# Substitutions in a nanobody against a YCII-related domain-containing protein

Target, a YCII-related domain-containing protein from Actinomycetota: MKYVILIHSNPQPWGHPTTDYIPEQQALPKADSDRMTAEFEQILTEMSENGELEGGQALGDPTSARLYRWAGGKPIATDGPYAEAKEHLAGFFLINVASQERAEEIVAKFSGPGETVELRPIWEG

Starting nanobody, numbered sequentially along its chain: QLQLVESGGGLVQAGGSMRLSCAASRNDFFSYMGWHRQAPGKQRELVAKIGIRSRYYADSVKGRFTISRDNTKNTVYLQMNSLKVEDTAVYYCAAYVVLDNKEYWGQGTQVTVSS

Modelled complex:
């Protein structure tokens, strides 16, 4: 079963890893931050061992995006971000897992305060 | 078959600065890239790493060393400031390639800090 994991975030300034630039993450007690990091690294290693992680990318500043909308019979380009929002797409992961329960377990370990992690099934046709 | 190539090592006076570079031979999905060091007679220790969601620094280097990554060059950097004689070691680059399920190591670069 294939999913995309979408990381919606607002790091200030825009940067990666996003958690270094998010006040809510910076405000975590060290013990909590260390535990969350360890859990993420553990599940990422498991995903690699099981062949569950197919790819992913970190994305640049949303203000560097260009938007193309159809108007007057042609594409019209404007600068990003796509929408006025508190968070913007910061990155994604492509996963292939045996069940939805496994996908949800992974997303939970990818989650943290100050970001929104979206699990979206891949359209299989 | 991924190759990691370190550069930038050498001799530096205590209190000085140095920048190490580690270039990867291909664009891979890395769960982390980082630096270890081994001083004579000591065990190899993790100095710094940059992962997907966090950076890590050993307590002995916090505030003095900065790890960064340039994805356009597949290169990781270690900026070392306020160097101490105790920082003298061979510095090794390491990277974990998710699709290979494998950790790769560079050959190492000598950093010598003189008093």
């Amino acid at each position: 079963m294939k999913y995309v994991i979408l990381i919606h975030s607002n790091p200030q300034p825009w940067g990666h890893p996003t958690t270094d630039y998010i006040p809510e993450q910076q405000a975590l007690p060290k013990a909590d931050s260390d535990r969350m990091t360890a859990e993420f690294e553990q599940i990422l290693t498991e995903m690699s061992e099981n062949g569950e992680l197919e790819g992913g990318q970190a994305l640049g500043d949303p203000t560097s995006a260009r938007l193309y909308r159809w108007a007057g019979g042609k594409p019209i380009a404007t600068d990003g971000p796509y929408a006025e929002a508190k968070e913007h797409l910061a990155g994604f992961f492509l996963i292939n897992v045996a069940s939805q329960e496994r996908a949800e377990e992974i997303v939970a370990k990818f989650s943290g305060p100050g970001e929104t992690v979206e699990l979206r099934p891949i359209w299989e046709g | 078959q991924l190759q990691l190539v370190e550069s930038g090592g050498g001799l530096v006076q205590a209190g000085g600065s140095m920048r190490l570079s580690c270039a990867a031979s291909r664009n891979d999905f890395f769960s982390y890239m980082g630096w270890h060091r081994q001083a004579p007679g000591k065990q190899r220790e993790l100095v710094a790493k940059i992962g997907i969601r966090s950076r890590y620094y050993a307590d002995s280097v916090k505030g003095r060393f900065t790890i960064s990554r340039d994805n356009t060059k597949n290169t990781v950097y270690l900026q070392m400031n306020s160097l101490k004689v105790e920082d003298t070691a061979v510095y090794y680059c390491a990277a974990y390639v998710v699709l290979d399920n494998k950790e790769y190591w560079g050959q190492g670069t000598q950093v010598t800090v003189s008093s």

All structures and outcomes below were computed with a structural model, so they are plausible predictions that no measurement has confirmed.

## Isoleucine 52 to serine, arginine 53 to leucine, arginine 55 to lysine

These three CDR2 substitutions were predicted to be strongly deleterious. Ile52 had rested against target Phe40, Leu44 and Phe93, while Arg53 and Arg55 formed salt bridges with target Glu115 and Asp20. The candidate could not be placed reliably, perhaps because it gave up hydrophobic packing and charge pairing at once. The starting design remained the running best.

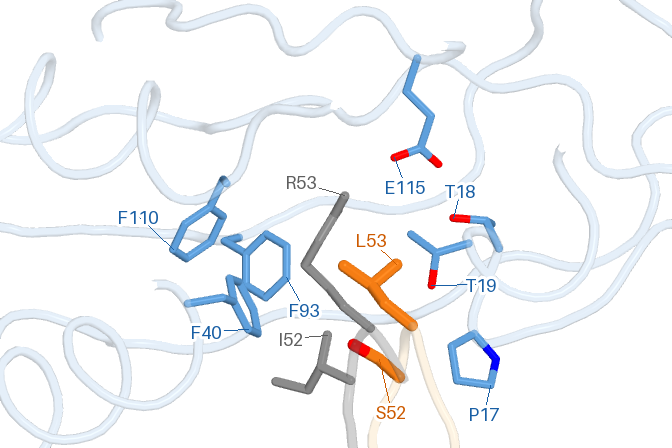
Arginine 53 to leucine and isoleucine 52 to serine, overlaid on the earlier pose, with old side chains gray, new ones orange and target residues, including Phe40, Phe93 and Glu115, blue. Dashes in these pictures mark polar contacts in a single prediction; some don't hold up in repeat predictions, and the text doesn't count them.

## Serine 54 to tyrosine

Predicted affinity increased with this CDR2 substitution. Ser54 had only grazed the target, whereas tyrosine packed against its helical residues Thr19, Thr37 and Phe40. The neighboring binder Arg53 also gained a hydrogen bond to target Thr18. The aromatic ring probably filled space that serine left empty, and this candidate became the running best.

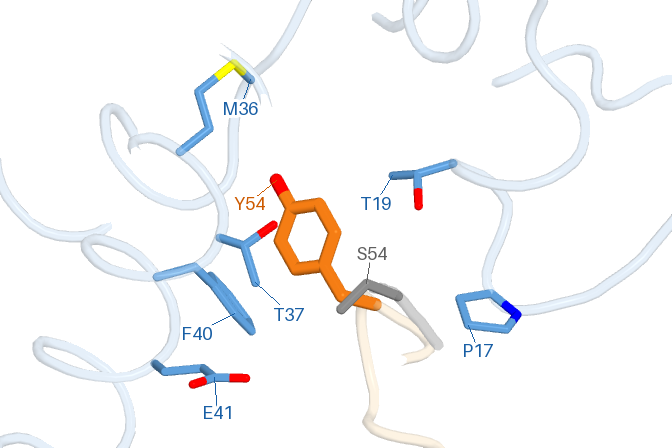
Serine 54 to tyrosine, beside target Thr19, Thr37 and Phe40.

## Lysine 49 to tyrosine, arginine 55 to glutamine, leucine 99 to histidine

By the model, this candidate was far less likely to bind, and its placement was uncertain. Lys49 and Arg55 in CDR2 had paired with target Glu41 and Asp20, while Leu99 in CDR3 made only marginal contact. Removing two positive charges facing acidic residues was a plausible cause, although neither change was isolated.

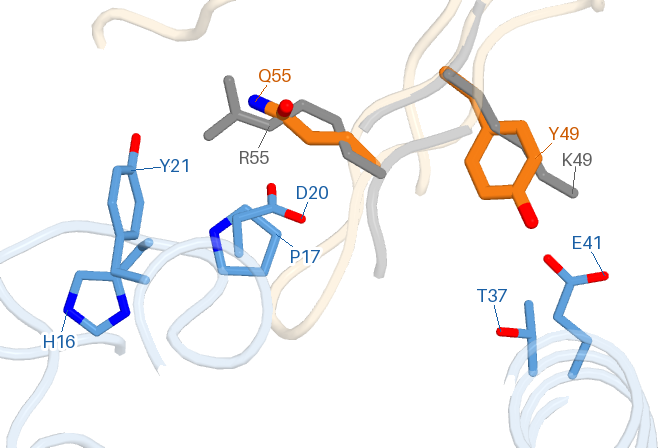
Arginine 55 to glutamine and lysine 49 to tyrosine, overlaid on the earlier pose near target Asp20 and Glu41.

## Phenylalanine 29 to leucine, serine 31 to isoleucine, tyrosine 54 to glycine, arginine 55 to threonine

The modelled interaction got weaker, and the nanobody shifted on the target. In CDR1, Ile31 kept the contact with target Leu44, but Leu29 only skimmed the patch that phenylalanine had covered, target Leu53, Gly55, Gly56 and Phe93. In CDR2, the tyrosine packing, the Arg55 salt bridge and two Arg53 hydrogen bonds disappeared. Any of these losses could have contributed.

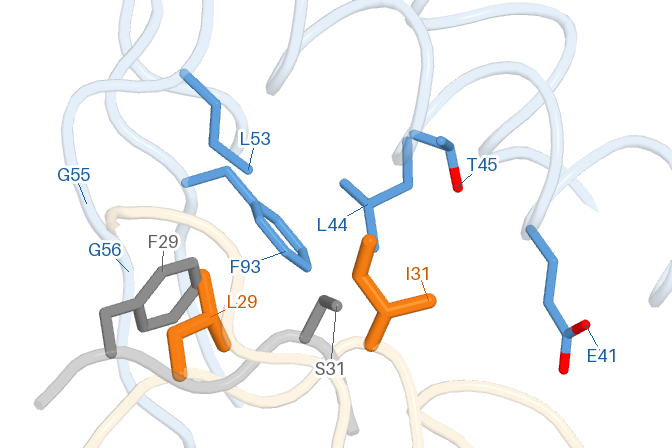
Phenylalanine 29 to leucine and serine 31 to isoleucine, near target Leu44, Leu53, Gly55 and Gly56.

## Serine 31 to glutamine

Predicted binding was weaker with this CDR1 substitution. Glutamine lay against target Leu44 as serine had, but binder Ile52 lost its packing with target Phe40, as did binder Asn101 with target Glu49. The longer side chain may have disturbed the fit elsewhere.

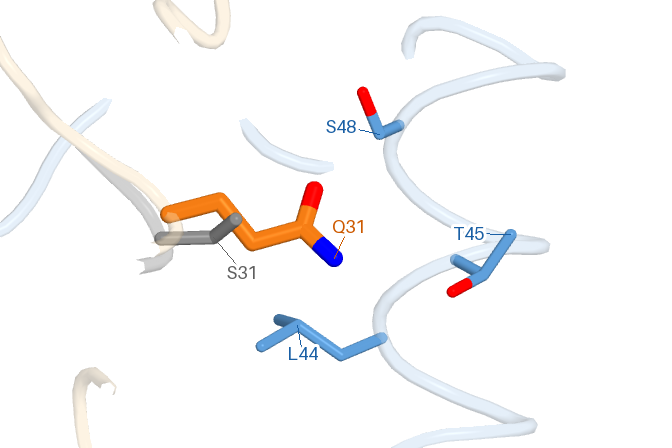
Serine 31 to glutamine, beside target Leu44, Thr45 and Ser48.

## Isoleucine 52 to leucine

This CDR2 substitution was predicted to be beneficial and joined Tyr54 in the running best. Leucine stayed against target Leu44 and Phe93 but no longer packed against Phe40, and binder Phe29, Ser31 and Val98 each lost an interaction. Moving the side chain's branch point may have suited this hydrophobic patch, but the contacts did not explain the gain.

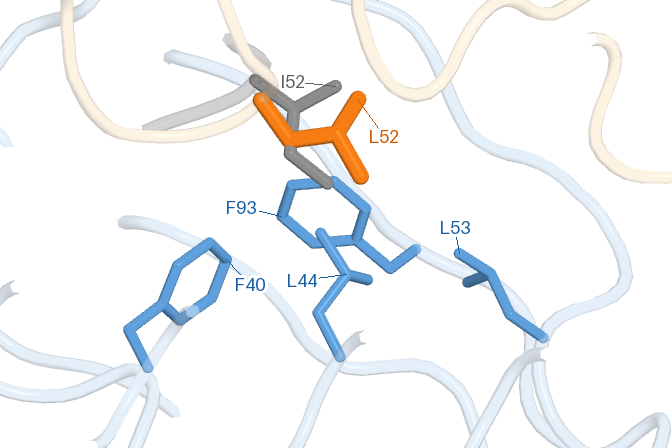
Isoleucine 52 to leucine, among target Phe40, Leu44, Leu53 and Phe93.

## Serine 31 to arginine, glycine 51 to serine, tyrosine 54 to arginine, arginine 55 to serine

Predicted affinity decreased sharply, and no dependable pose emerged. Ser31 and Gly51 had hardly met the target, but Tyr54 had supplied aromatic packing and Arg55 a salt bridge to target Asp20. Losing those interactions may have mattered, as may crowding from larger residues at 31 and 51.

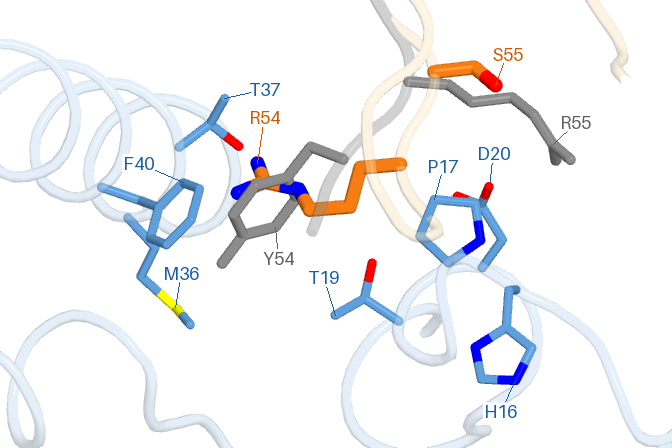
Tyrosine 54 to arginine and arginine 55 to serine, overlaid on the earlier pose near target Asp20, Thr37 and Phe40.

## Glycine 51 to tyrosine, arginine 53 to tyrosine, tyrosine 56 to tryptophan, valine 98 to isoleucine

The model judged this candidate much less likely to bind and could not settle its position. Arg53 had lain against target Ile7, Phe40 and Phe93, hydrogen-bonded to Thr18, Thr19 and the Phe110 backbone, and paired with Glu115. Tyrosine could hardly have reproduced that combination of flexible reach and charge, though added bulk at the other three positions may also have hurt.

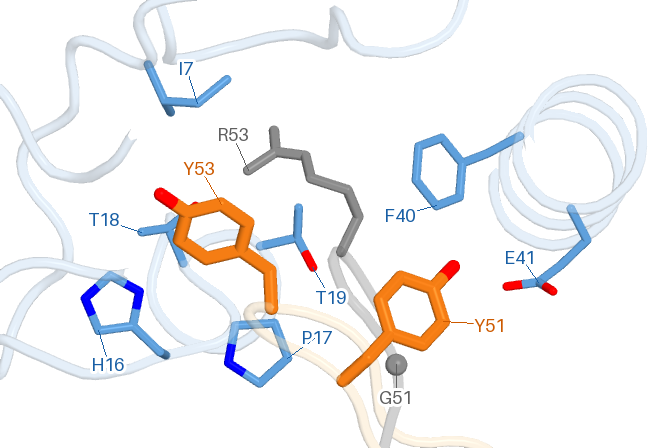
Arginine 53 to tyrosine and glycine 51 to tyrosine, overlaid on the earlier pose near target Ile7, Pro17, Thr18 and Phe40.

## Tyrosine 54 to serine

Restoring serine made predicted binding much weaker. Packing against target Thr19, Thr37 and Phe40 faded, and binder Arg53 lost its hold on target Thr18 and Phe93. Contacts regained by binder Phe29, Ser31 and Val98 did not compensate. This single reversal suggested that the ring both covered the target and helped position the adjacent arginine.

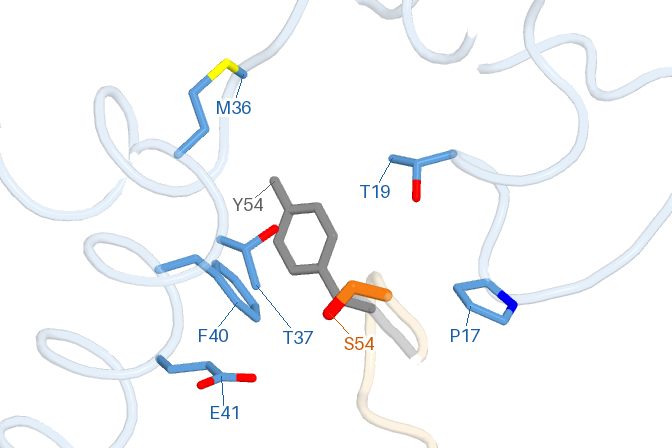
Tyrosine 54 to serine, beside target Thr19, Thr37 and Phe40.

## Serine 31 to glutamine, with Leu52 present

In this setting the substitution was again predicted to be deleterious. Where serine had brushed target Leu44, glutamine packed against it and hydrogen-bonded to Thr45, and CDR3 gained contacts with target Ser48 and Glu49. These apparently favorable changes left the outcome unexplained.

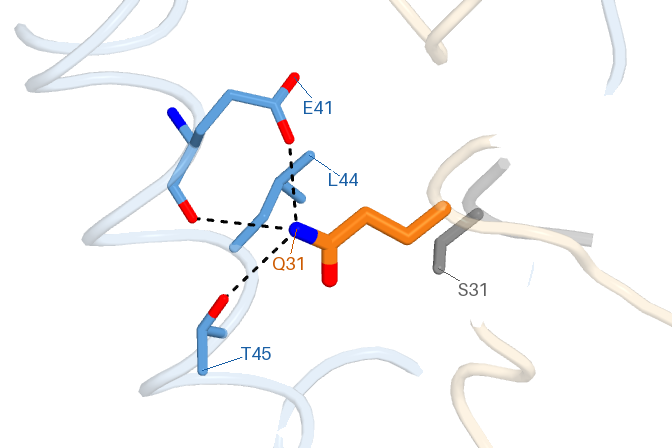
Serine 31 to glutamine, beside target Glu41, Leu44 and Thr45.

## Tyrosine 54 to tryptophan

With tryptophan here, the modelled interaction got far weaker, and the nanobody had no trustworthy placement. Tyrosine had fitted against target Thr19, Thr37 and Phe40, where the fused rings of tryptophan were perhaps too broad. Aromatic character alone seemed insufficient.

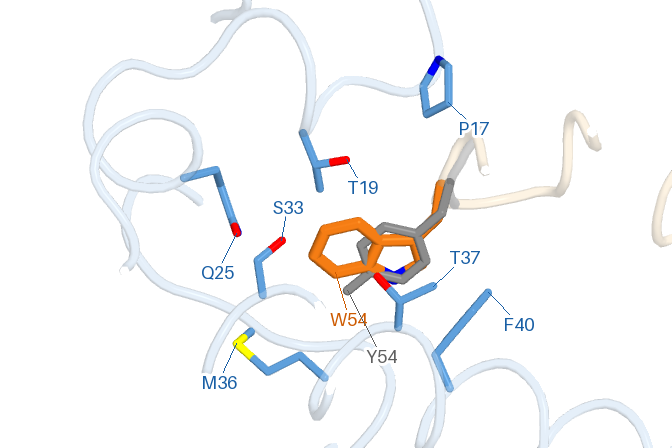
Tyrosine 54 to tryptophan, near target Thr19, Met36, Thr37 and Phe40.

## Leucine 52 to tyrosine, arginine 53 to tyrosine, tyrosine 54 to phenylalanine, arginine 55 to lysine

A large decrease in predicted affinity followed these CDR2 substitutions, and the pose was unresolved. Three consecutive rings may have crowded the surface around target Phe40, Leu44 and Phe93, where the original residues had packed. Target Glu115 also lost its arginine partner. The individual effects could not be separated.

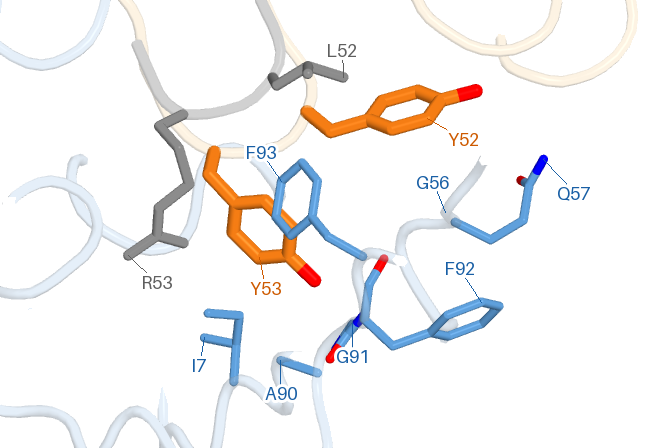
Arginine 53 to tyrosine and leucine 52 to tyrosine, near target Ile7, Gly56 and Phe93.

## Aspartate 28 to glutamate, arginine 55 to threonine, tyrosine 56 to threonine, valine 98 to alanine

Predicted binding was stronger, and all four substitutions entered the running best. Thr55 hydrogen-bonded to target Asp20, replacing arginine's salt bridge and its contacts with target His16 and Pro17. In CDR3, Ala98 exchanged packing against target Leu53 for a backbone hydrogen bond to Ser48, and binder Asn101 engaged target Ser48 and Glu49. Glu28 made no lasting contact, and Thr56 very little.

The smaller side chains may have let the loops settle closer. No single substitution could be credited, but a positive charge at 55 appeared dispensable here.

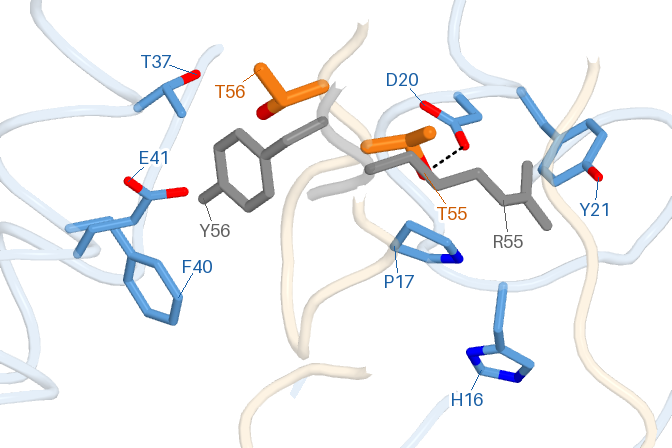
Arginine 55 to threonine and tyrosine 56 to threonine, near target Asp20, Thr37 and Glu41.

## Phenylalanine 29 to leucine, tyrosine 54 to glycine, tyrosine 96 to lysine, leucine 99 to lysine

This combination was less likely to bind, by the model. Leu29 still lay on target Gly55 and Gly56. Lys96 lost tyrosine's contacts with target Ser48, while Lys99 gained a backbone hydrogen bond to it. Gly54 gave up packing against target Thr19, Met36, Thr37 and Phe40, and binder Arg53 loosened as it had beside Ser54, making position 54 a likely but unproven contributor.

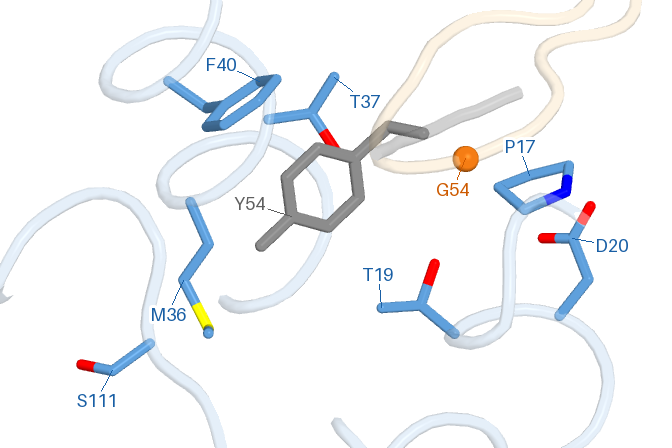
Tyrosine 54 to glycine, beside target Thr19, Met36, Thr37 and Phe40.

## Serine 31 to glutamine, with Thr55 and Ala98 present

Made alone on the updated running best, this substitution decreased predicted affinity. Glutamine turned a glancing contact with target Leu44 into closer packing, which offered no explanation for the decline.

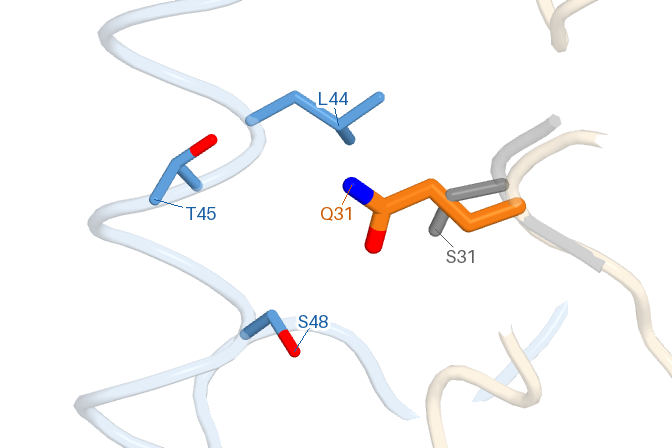
Serine 31 to glutamine, near target Leu44, Thr45 and Ser48.

## Phenylalanine 29 to leucine, serine 31 to glutamine, tyrosine 96 to valine

The modelled interaction got stronger, making this candidate the running best. Gln31 packed against target Leu44 and hydrogen-bonded to Ser48, which binder position 96 no longer reached. Leu29 stayed on target Gly55 and Gly56 but left Leu53, which binder Leu99 now covered. Binder Asn101 moved from target Ser48 and Glu49 to the Thr45 backbone.

Gln31 alone had always been predicted to be deleterious, so its setting appeared to matter. Removing two aromatic rings may have made room for it, although those substitutions could also have helped independently.

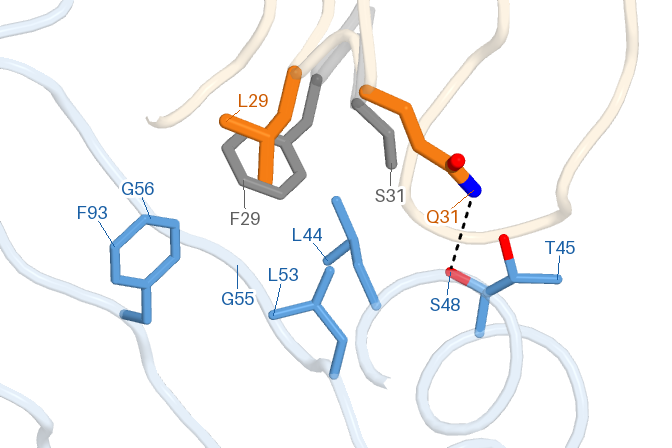
Phenylalanine 29 to leucine and serine 31 to glutamine, near target Leu44, Ser48, Gly55 and Gly56.

## Arginine 53 to histidine, tyrosine 54 to glycine, asparagine 101 to valine

Together these substitutions were predicted to be deleterious. His53 took over the surface vacated by tyrosine, target Thr19, Met36, Thr37 and Phe40, but arginine's links to target Ile7, Thr18, Phe110 and Glu115 were gone. Val101 traded a hydrogen bond to target Thr45 for packing. One ring probably could not do the work of both CDR2 side chains.

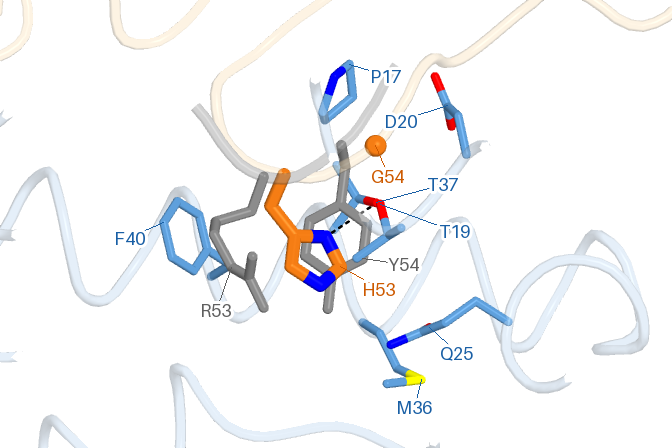
Arginine 53 to histidine and tyrosine 54 to glycine, near target Thr19, Met36, Thr37 and Phe40.

## Leucine 29 to glutamine, tyrosine 54 to leucine, asparagine 101 to alanine

Predicted binding was far weaker. Gln29 retained packing only with target Gly56, and Leu54 only with target Thr37, while Ala101 lacked the amide to bond with the backbone of target Thr45. Thinner contact across all three loops plausibly added up.

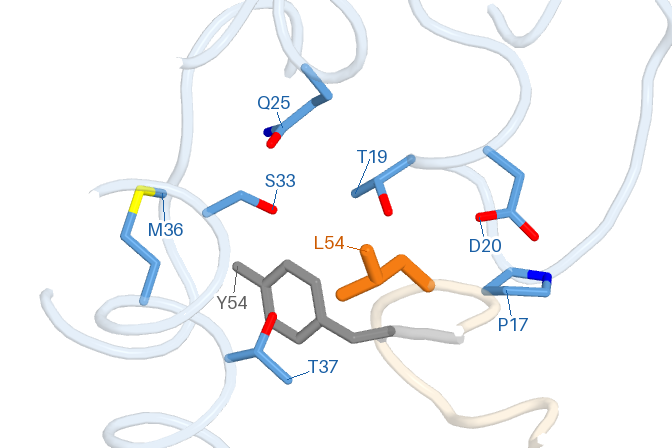
Tyrosine 54 to leucine, near target Thr19, Met36 and Thr37.

## Leucine 29 to isoleucine, glycine 51 to serine, tyrosine 54 to phenylalanine, threonine 55 to valine

Predicted affinity decreased greatly. Ile29 lost target Gly56, Ser51 added little, and Phe54 kept most of tyrosine's packing but not target Thr19. Val55 rested on target Pro17 and could not hydrogen-bond to Asp20, and CDR3 lost contacts too. Removing two hydroxyl groups near polar target residues may have been costly, though neither removal was tested alone.

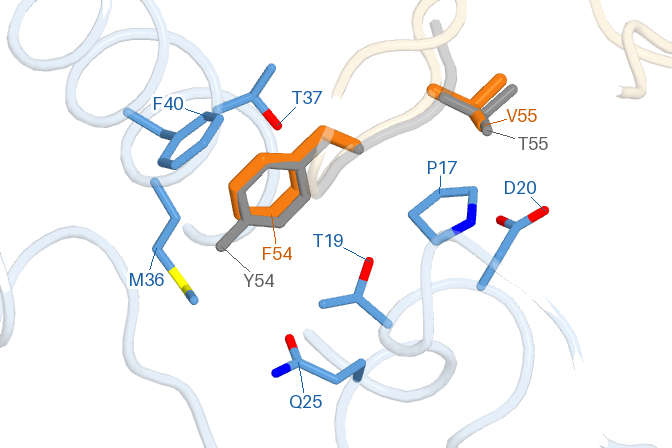
Tyrosine 54 to phenylalanine and threonine 55 to valine, near target Pro17, Thr19, Asp20 and Phe40.

## The resulting nanobody

The best design overall carried Glu28, Leu29, Gln31, Leu52, Tyr54, Thr55, Thr56, Val96 and Ala98, and its predicted binding was far stronger than that of the starting nanobody.

Final sequence: QLQLVESGGGLVQAGGSMRLSCAASRNELFQYMGWHRQAPGKQRELVAKIGLRYTTYADSVKGRFTISRDNTKNTVYLQMNSLKVEDTAVYYCAAVVALDNKEYWGQGTQVTVSS

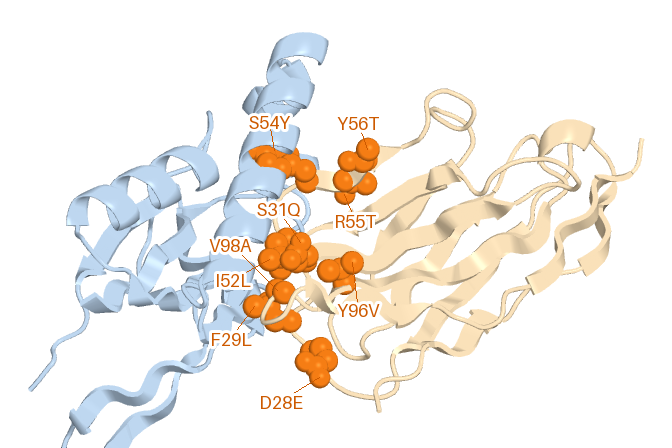
The whole final complex, with the target pale blue, the binder pale orange and side chains that differ from the start as orange spheres.

The predictions favored an interface centered on CDR2. The clearest preference was tyrosine at 54, against target Thr19, Met36, Thr37 and Phe40. Leucine was favored over isoleucine at 52, facing target Phe40, Leu44 and Phe93. Every improved candidate kept Arg53 and Lys49 as positive partners for target Glu115 and Glu41, along with hydrophobic Ile50 by target Pro17. Each also had a hydrogen-bond donor at 55, arginine or threonine, facing target Asp20.

Around this center, the favored design placed hydrophobic Leu29 on target Gly55 and Gly56 and Leu99 on target Leu53 and Glu54. Gln31, Asn101 and the Ala98 backbone made hydrogen bonds to the target helix bearing Thr45 and Ser48. The model disfavored serine or tryptophan at 54, Gln31 while Phe29 and Tyr96 remained, and combinations that removed Arg53, stripped polar groups from 54 and 55, or crowded CDR2 with extra rings.